The target is a Clp protease N-terminal domain-containing protein from Gammaproteobacteria: MLRRLNPYCARAMEGAASLCQTRAHAEILPEHWLLKLLEQGEGDLTVLARRYEWDMDAIWQDLLNFLEKLPRSVRSRPQLSDSTQTLMQDAWLRASLAGEEQIRSIHLLMALVDRQSLVRCDGLWPLLTLGVS

The starting antibody Fv, with each chain numbered sequentially, is: VH: DVQLQESGPSLVKPSQTLSLTCSVTGDSVSSGGWSWIRKFPGNRLEYMGYVRLGDITFYNPSLKSRISITRDTSKNQYYLDLNSVTTEDTATYYCANLKGHYWGQGTLVTVSA VL: DIVLTQSPATLSVTPGNSVSLSCRASQSVLFFLHWYQQKSHESPRLLIKYADTLESGIPSRFRGRGRGTRFRLSINSVETEDFGMYFCQQRAFLPRTFGGGTKLEIK

Here is the predicted structure of the unmutated complex.
Amino acid sequence: MLRRLNPYCARAMEGAASLCQTRAHAEILPEHWLLKLLEQGEGDLTVLARRYEWDMDAIWQDLLNFLEKLPRSVRSRPQLSDSTQTLMQDAWLRASLAGEEQIRSIHLLMALVDRQSLVRCDGLWPLLTLGVS
Amino acid sequence: DVQLQESGPSLVKPSQTLSLTCSVTGDSVSSGGWSWIRKFPGNRLEYMGYVRLGDITFYNPSLKSRISITRDTSKNQYYLDLNSVTTEDTATYYCANLKGHYWGQGTLVTVSA
Amino acid sequence: DIVLTQSPATLSVTPGNSVSLSCRASQSVLFFLHWYQQKSHESPRLLIKYADTLESGIPSRFRGRGRGTRFRLSINSVETEDFGMYFCQQRAFLPRTFGGGTKLEIK
Repeated sequence: MLRRLNPYCARAMEGAASLCQTRAHAEILPEHWLLKLLEQGEGDLTVLARRYEWDMDAIWQDLLNFLEKLPRSVRSRPQLSDSTQTLMQDAWLRASLAGEEQIRSIHLLMALVDRQSLVRCDGLWPLLTLGVS
Repeated sequence: DVQLQESGPSLVKPSQTLSLTCSVTGDSVSSGGWSWIRKFPGNRLEYMGYVRLGDITFYNPSLKSRISITRDTSKNQYYLDLNSVTTEDTATYYCANLKGHYWGQGTLVTVSA
Repeated sequence: DIVLTQSPATLSVTPGNSVSLSCRASQSVLFFLHWYQQKSHESPRLLIKYADTLESGIPSRFRGRGRGTRFRLSINSVETEDFGMYFCQQRAFLPRTFGGGTKLEIK
């Protein structure tokens, strides 16, 4: 499944793993991945954020605040959380049904919008959808 | 059209509480986010804090023991309270929306005995 | 707190010429940097969002670029209405911080 990621999503996942290791977080959550996707400043997610005028500051700050509150309990290699694995599976299904061979950040976003329970950061959802209304 | 307007005293004595009001028209203070910024003599700007949707607040650590930002949706206003002021709190105070699109005109507050 | 260092402190220019203003951050703020203009006796006016995105209603002679720790604001063919103070603001880390400003004045 990881080999299905486009270069942009793959770099963000590597960054998420590195962040987890540095912060001694046990699992790579969708919030780690999303933070690193936004950090790169390019790709579908960032283009959509700018086009639909999302409050990128609030998204960024909410993700940072959430991740800083996670327990620092393990210094071994972090594992993908169940939520991150499900997100990747849902995004792959979307890419496959669209006839694409790689997962793009738009597939991740749509999978997140359709299954919001994958994300524990409470304030995120009003911020991700407000630009469309 | 969104407009913000600061109101409050122009002169405050040391040790008192500085209280300012921002009146908002053209948008609701119950949505989005609303901030206070001040500009000291010499053109130095300081971000004081904000309140936003969900009653989420942030206060600059340099001020967090003295600052409170609240809102009243029935009046469509939000407020700054800064306790125990000193002459170093003399500045022009601005209200602004969180994204920075709209600013009030600013109000000069002088702290002196 | 993130320190933003703006240079030069004062920039004198003849209308019609182009200028470039610098903002340097003490650590990476990614692209979370805004530019504001403030004329005498006026409130700050948002010019550029997120390093390079022009705010609605701002003339296209303004252009922002940069990422990380180094940012620039360019004004192509300065007009008389452009004279005043320019501030950068980082929004990546709380508290949000402003640079010390660049005064753009007539030569």

All structures and effects on binding here are computed predictions, plausible but unmeasured.

The first mutant pairs VL F31R with VL D52E, and the predicted verdict is strongly detrimental. VL Phe31 rests against target Gly41 and Met56, whereas arginine only grazes Gln40. VL Asp52 forms a salt bridge with target Arg50, which glutamate fails to keep despite its matching charge. Either loss could be responsible.

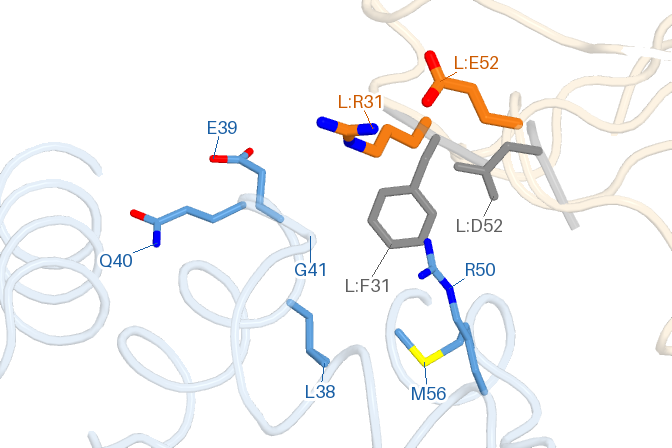
VL F31R and D52E are shown near target Gly41, Arg50 and Met56, with old side chains gray, new ones orange and target residues blue. Throughout, dashed lines are the polar contacts of just the one model drawn; the text counts only contacts that most of the models share.

Calculations indicate that VL Y50F with VL A92L strongly disfavors complex formation. VL Tyr50 hydrogen-bonds to the backbone of target Met56, and the VL Ala92 backbone bonds to target Trp60 and Gln61. The mutant cannot be placed reliably, so the missing hydroxyl and added bulk are only suspects.

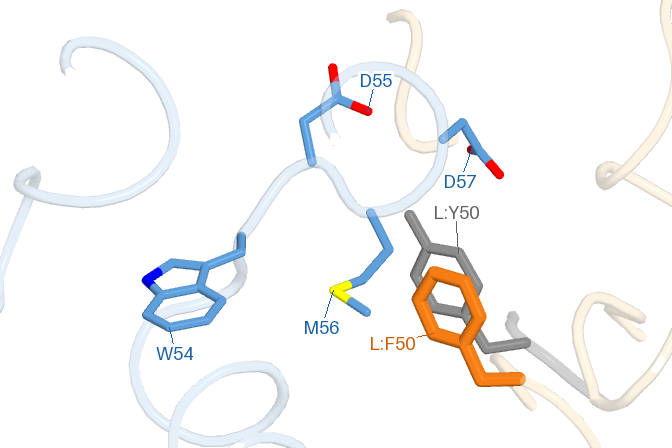
VL Y50F is shown beside target Met56 and Asp57.

There is reason to expect that VL D52E with VL A92L makes binding much weaker. The original residues engage target Arg50, Trp60 and Gln61, but no dependable binding geometry emerges to show what their replacements do.

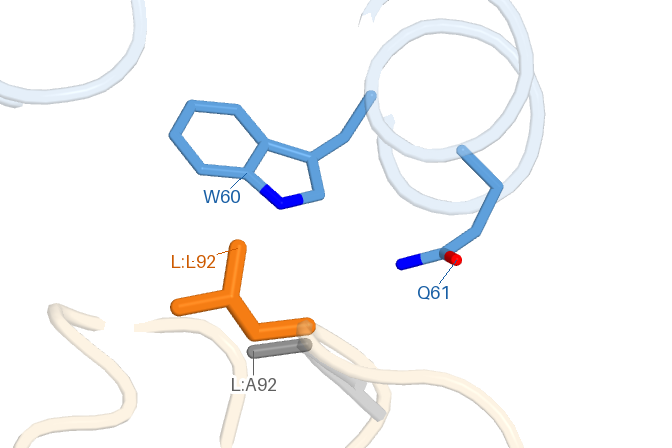
VL A92L is shown beside target Trp60 and Gln61.

The mutant with VL L30I and VL F32M is predicted to bind far less avidly than the running best, still the starting design. VL Leu30 and Phe32 both lean on target Trp60, and also touch target Glu39 and Met56, respectively. Shape may matter as much as hydrophobicity here, though the mutant's placement is too uncertain to tell.

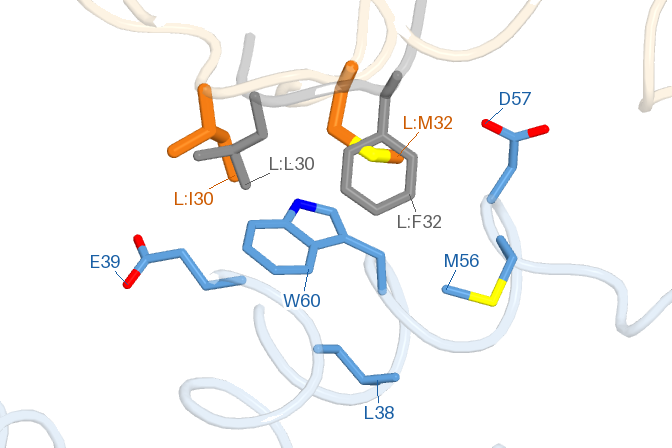
VL L30I and F32M are shown with target Glu39, Met56 and Trp60.

For VL A92R alone, the computed verdict is detrimental. Arginine lies against target Trp60 and keeps the backbone hydrogen bond to Gln61, but loses the one to Trp60. Together with both leucine mutants, this suggests that the position suits a small side chain.

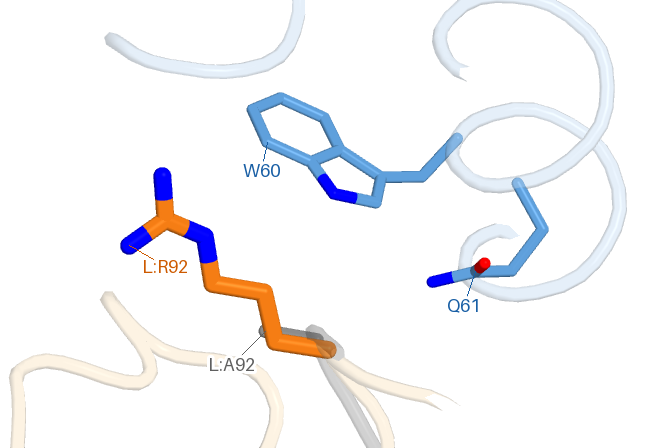
VL A92R is shown with target Trp60 and Gln61.

Calculations indicate that VH R52Q with VL F93K disfavors complex formation. VH Arg52 forms a salt bridge with target Asp62, while neutral glutamine merely brushes Ala58. VL residue 93 hardly reaches target Gln61 in either form, so the lost charge pair is the likelier cause.

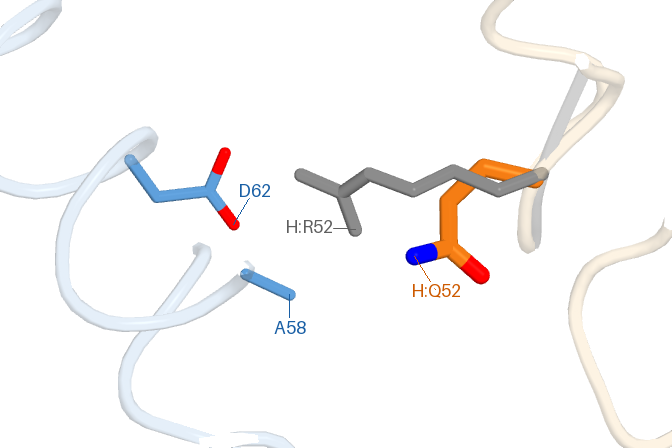
VH R52Q is shown near target Ala58 and Asp62.

VL L94P is expected to make binding stronger, and it becomes the running best. Proline sits against target Gln61 as leucine does. Elsewhere, VL His34 and Tyr50 gain hydrogen bonds to target Asp57, while other contacts drop out, including the salt bridge from VL Asp52 to target Arg50. Proline may stiffen CDR-L3 in a useful shape, but the local contacts do not explain the gain.

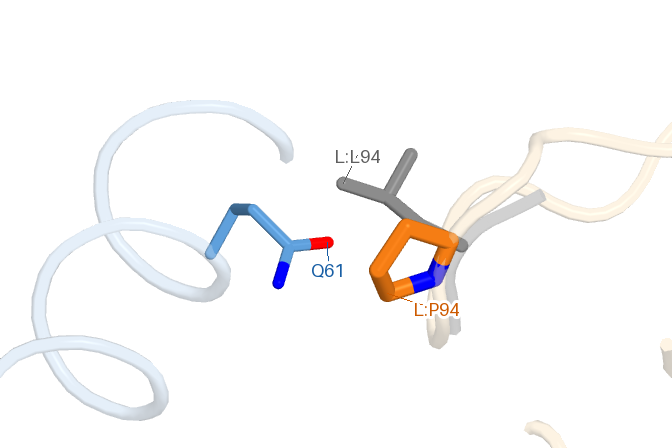
VL L94P is shown beside target Gln61.

The mutant adding VH L98R and VL F31Y is predicted to bind more avidly than the running best, and both substitutions are kept. VH Leu98 scarcely meets target Asp55, whereas arginine forms salt bridges with Asp55 and Asp57 and rests on Ala58. VL Tyr31 preserves the ring's contacts with target Gly41 and Met56 and adds a hydrogen bond to the Leu38 backbone. A cation among carboxylates and a hydroxyl near backbone both make chemical sense, but their contributions cannot be separated.

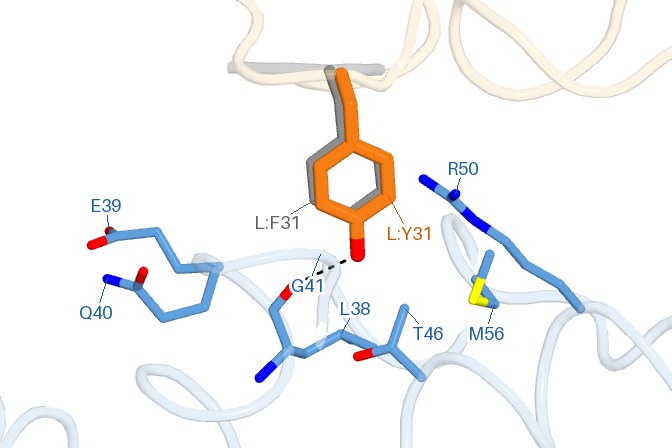
VL F31Y is shown with target Leu38, Gly41 and Met56.

For VH R98N with VL L30W, the predicted verdict is detrimental. VL Trp30 keeps leucine's contacts with target Glu39 and Trp60 and adds a hydrogen bond to Glu39. However, VH Asn98 gives up the salt bridges to target Asp55 and Asp57, and VL Phe32 and Tyr50 lose interactions with target Met56. The missing charge probably hurts, though the bulky tryptophan could also displace its neighbors.

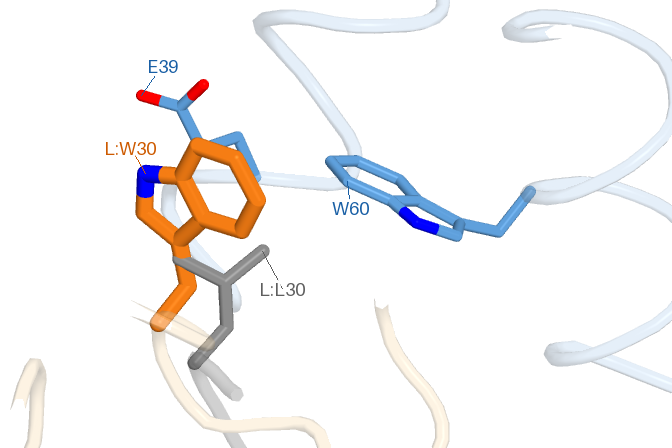
VL L30W is shown with target Glu39 and Trp60.

Calculations indicate that VH H101R with VL D52Y favors complex formation, so both join the running best. VL Asp52 can pair with target Arg50 by charge, whereas tyrosine both lies against it and hydrogen-bonds to it. VL Thr53 and the VL Tyr50 backbone also gain bonds to that arginine. VH His101 only skims target Glu53, and its replacement finds no lasting partner. The network around target Arg50 is the more visible explanation, although neither substitution is tested alone.

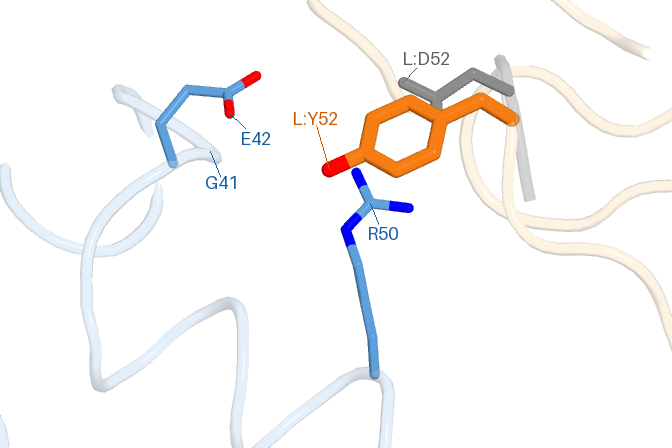
VL D52Y is shown near target Gly41, Glu42 and Arg50.

There is reason to expect that VH L53I with VL F32L makes binding weaker. VH Leu53 rests on target Pro126, which isoleucine hardly reaches. VL Phe32 spans target Met56, Asp57 and Trp60, while leucine retains only Trp60. The salt bridge from VL Lys49 to target Glu53 also disappears. Both conservative changes appear to loosen the fit.

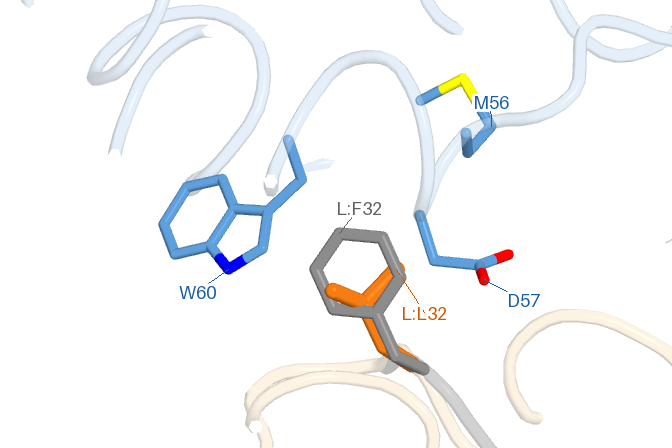
VL F32L is shown with target Met56, Asp57 and Trp60.

The mutant with VL F32W and VL T53N is expected to bind far less avidly than the running best. Tryptophan still touches target Met56, Asp57 and Trp60, and asparagine still bonds to target Arg50. The losses are nearby: VL Tyr50 drops hydrogen bonds to target Arg50 and Met56, and VL Lys49 parts from target Glu53. The larger ring may push its neighbors out of position, but the asparagine could share the blame.

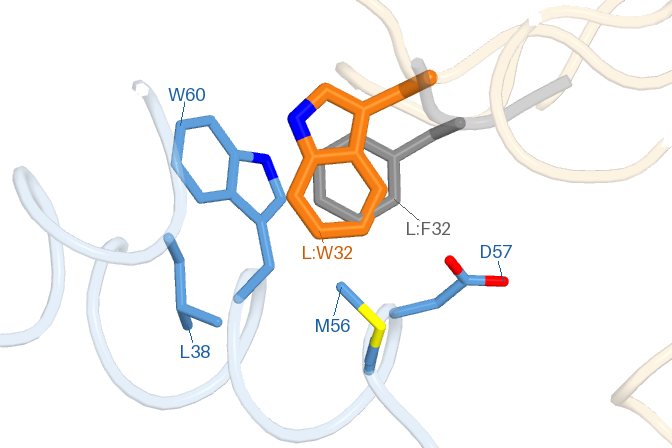
VL F32W is shown with target Leu38, Met56, Asp57 and Trp60.

For VL Y31E with VL F32L, the computed verdict is strongly detrimental. VL Glu31 gains a salt bridge with target Arg50, but forfeits tyrosine's contacts with target Leu38, Gly41 and Met56 and approaches the negative Glu42. VL Leu32 again holds only target Trp60. Repulsion and lost packing plausibly outweigh the new charge pair.

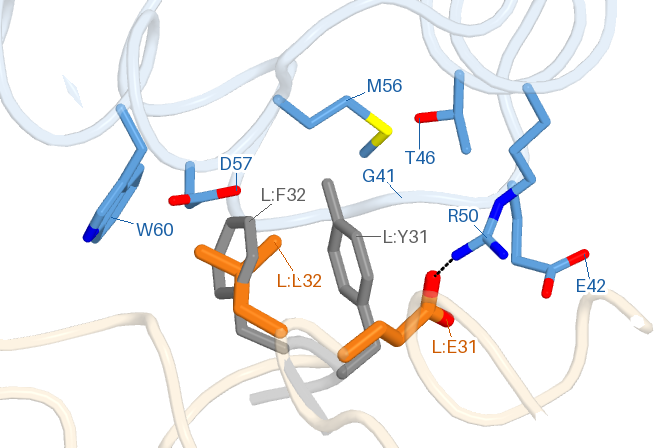
VL Y31E and F32L are shown with target Glu42, Arg50, Met56 and Trp60.

Calculations indicate that VL Y31H with VL Y50N strongly disfavors complex formation. VL His31 touches target Glu39 and Gly41 but lacks tyrosine's hold on Leu38 and Met56. VL Asn50 loses the hydrogen bonds to target Arg50, Met56 and Asp57 and only grazes Met56. The shorter side chains probably lack the necessary reach.

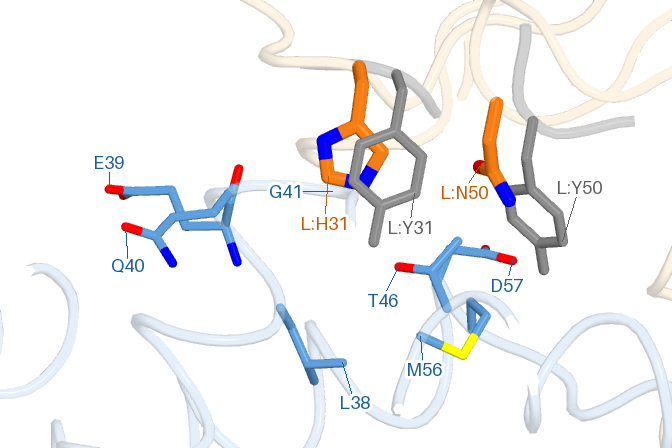
VL Y31H and Y50N are shown with target Leu38, Gly41, Met56 and Asp57.

The best design overall carries VH L98R and H101R with VL F31Y, D52Y and L94P, and is predicted to bind far better than the start, with a confidently modelled interface: VH: DVQLQESGPSLVKPSQTLSLTCSVTGDSVSSGGWSWIRKFPGNRLEYMGYVRLGDITFYNPSLKSRISITRDTSKNQYYLDLNSVTTEDTATYYCANRKGRYWGQGTLVTVSA VL: DIVLTQSPATLSVTPGNSVSLSCRASQSVLYFLHWYQQKSHESPRLLIKYAYTLESGIPSRFRGRGRGTRFRLSINSVETEDFGMYFCQQRAFPPRTFGGGTKLEIK

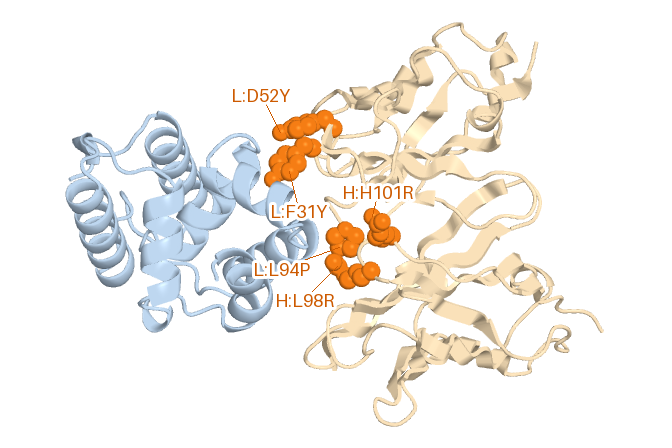
The final complex is shown with the target pale blue, the binder pale orange and the substituted side chains as orange spheres.

The predictions favor a binder that meets the target's acidic stretch with positive charge: VH Arg98 at target Asp55 and Asp57, VL Arg91 and Arg96 at target Asp57, and VH Arg52 at target Asp62. Around target Met56 and Trp60, they favor closely fitted aromatic rings, namely VL Phe32 for packing and VL Tyr31 and Tyr50 for packing plus hydrogen bonds to the target backbone. Target Arg50 appears well served by VL Tyr52 and Thr53, and the surface at target Gln61 by a small VL Ala92 and a rigid VL Pro94.

The predictions argue against neutralizing VH Arg52 or Arg98, enlarging VL Ala92, charging VL position 31, trimming VL Tyr31 or Tyr50, or exchanging VL Phe32 for a smaller or larger hydrophobic residue. Only VL A92R and L94P are tested singly, so the other preferences remain inferences from paired substitutions and modelled contacts.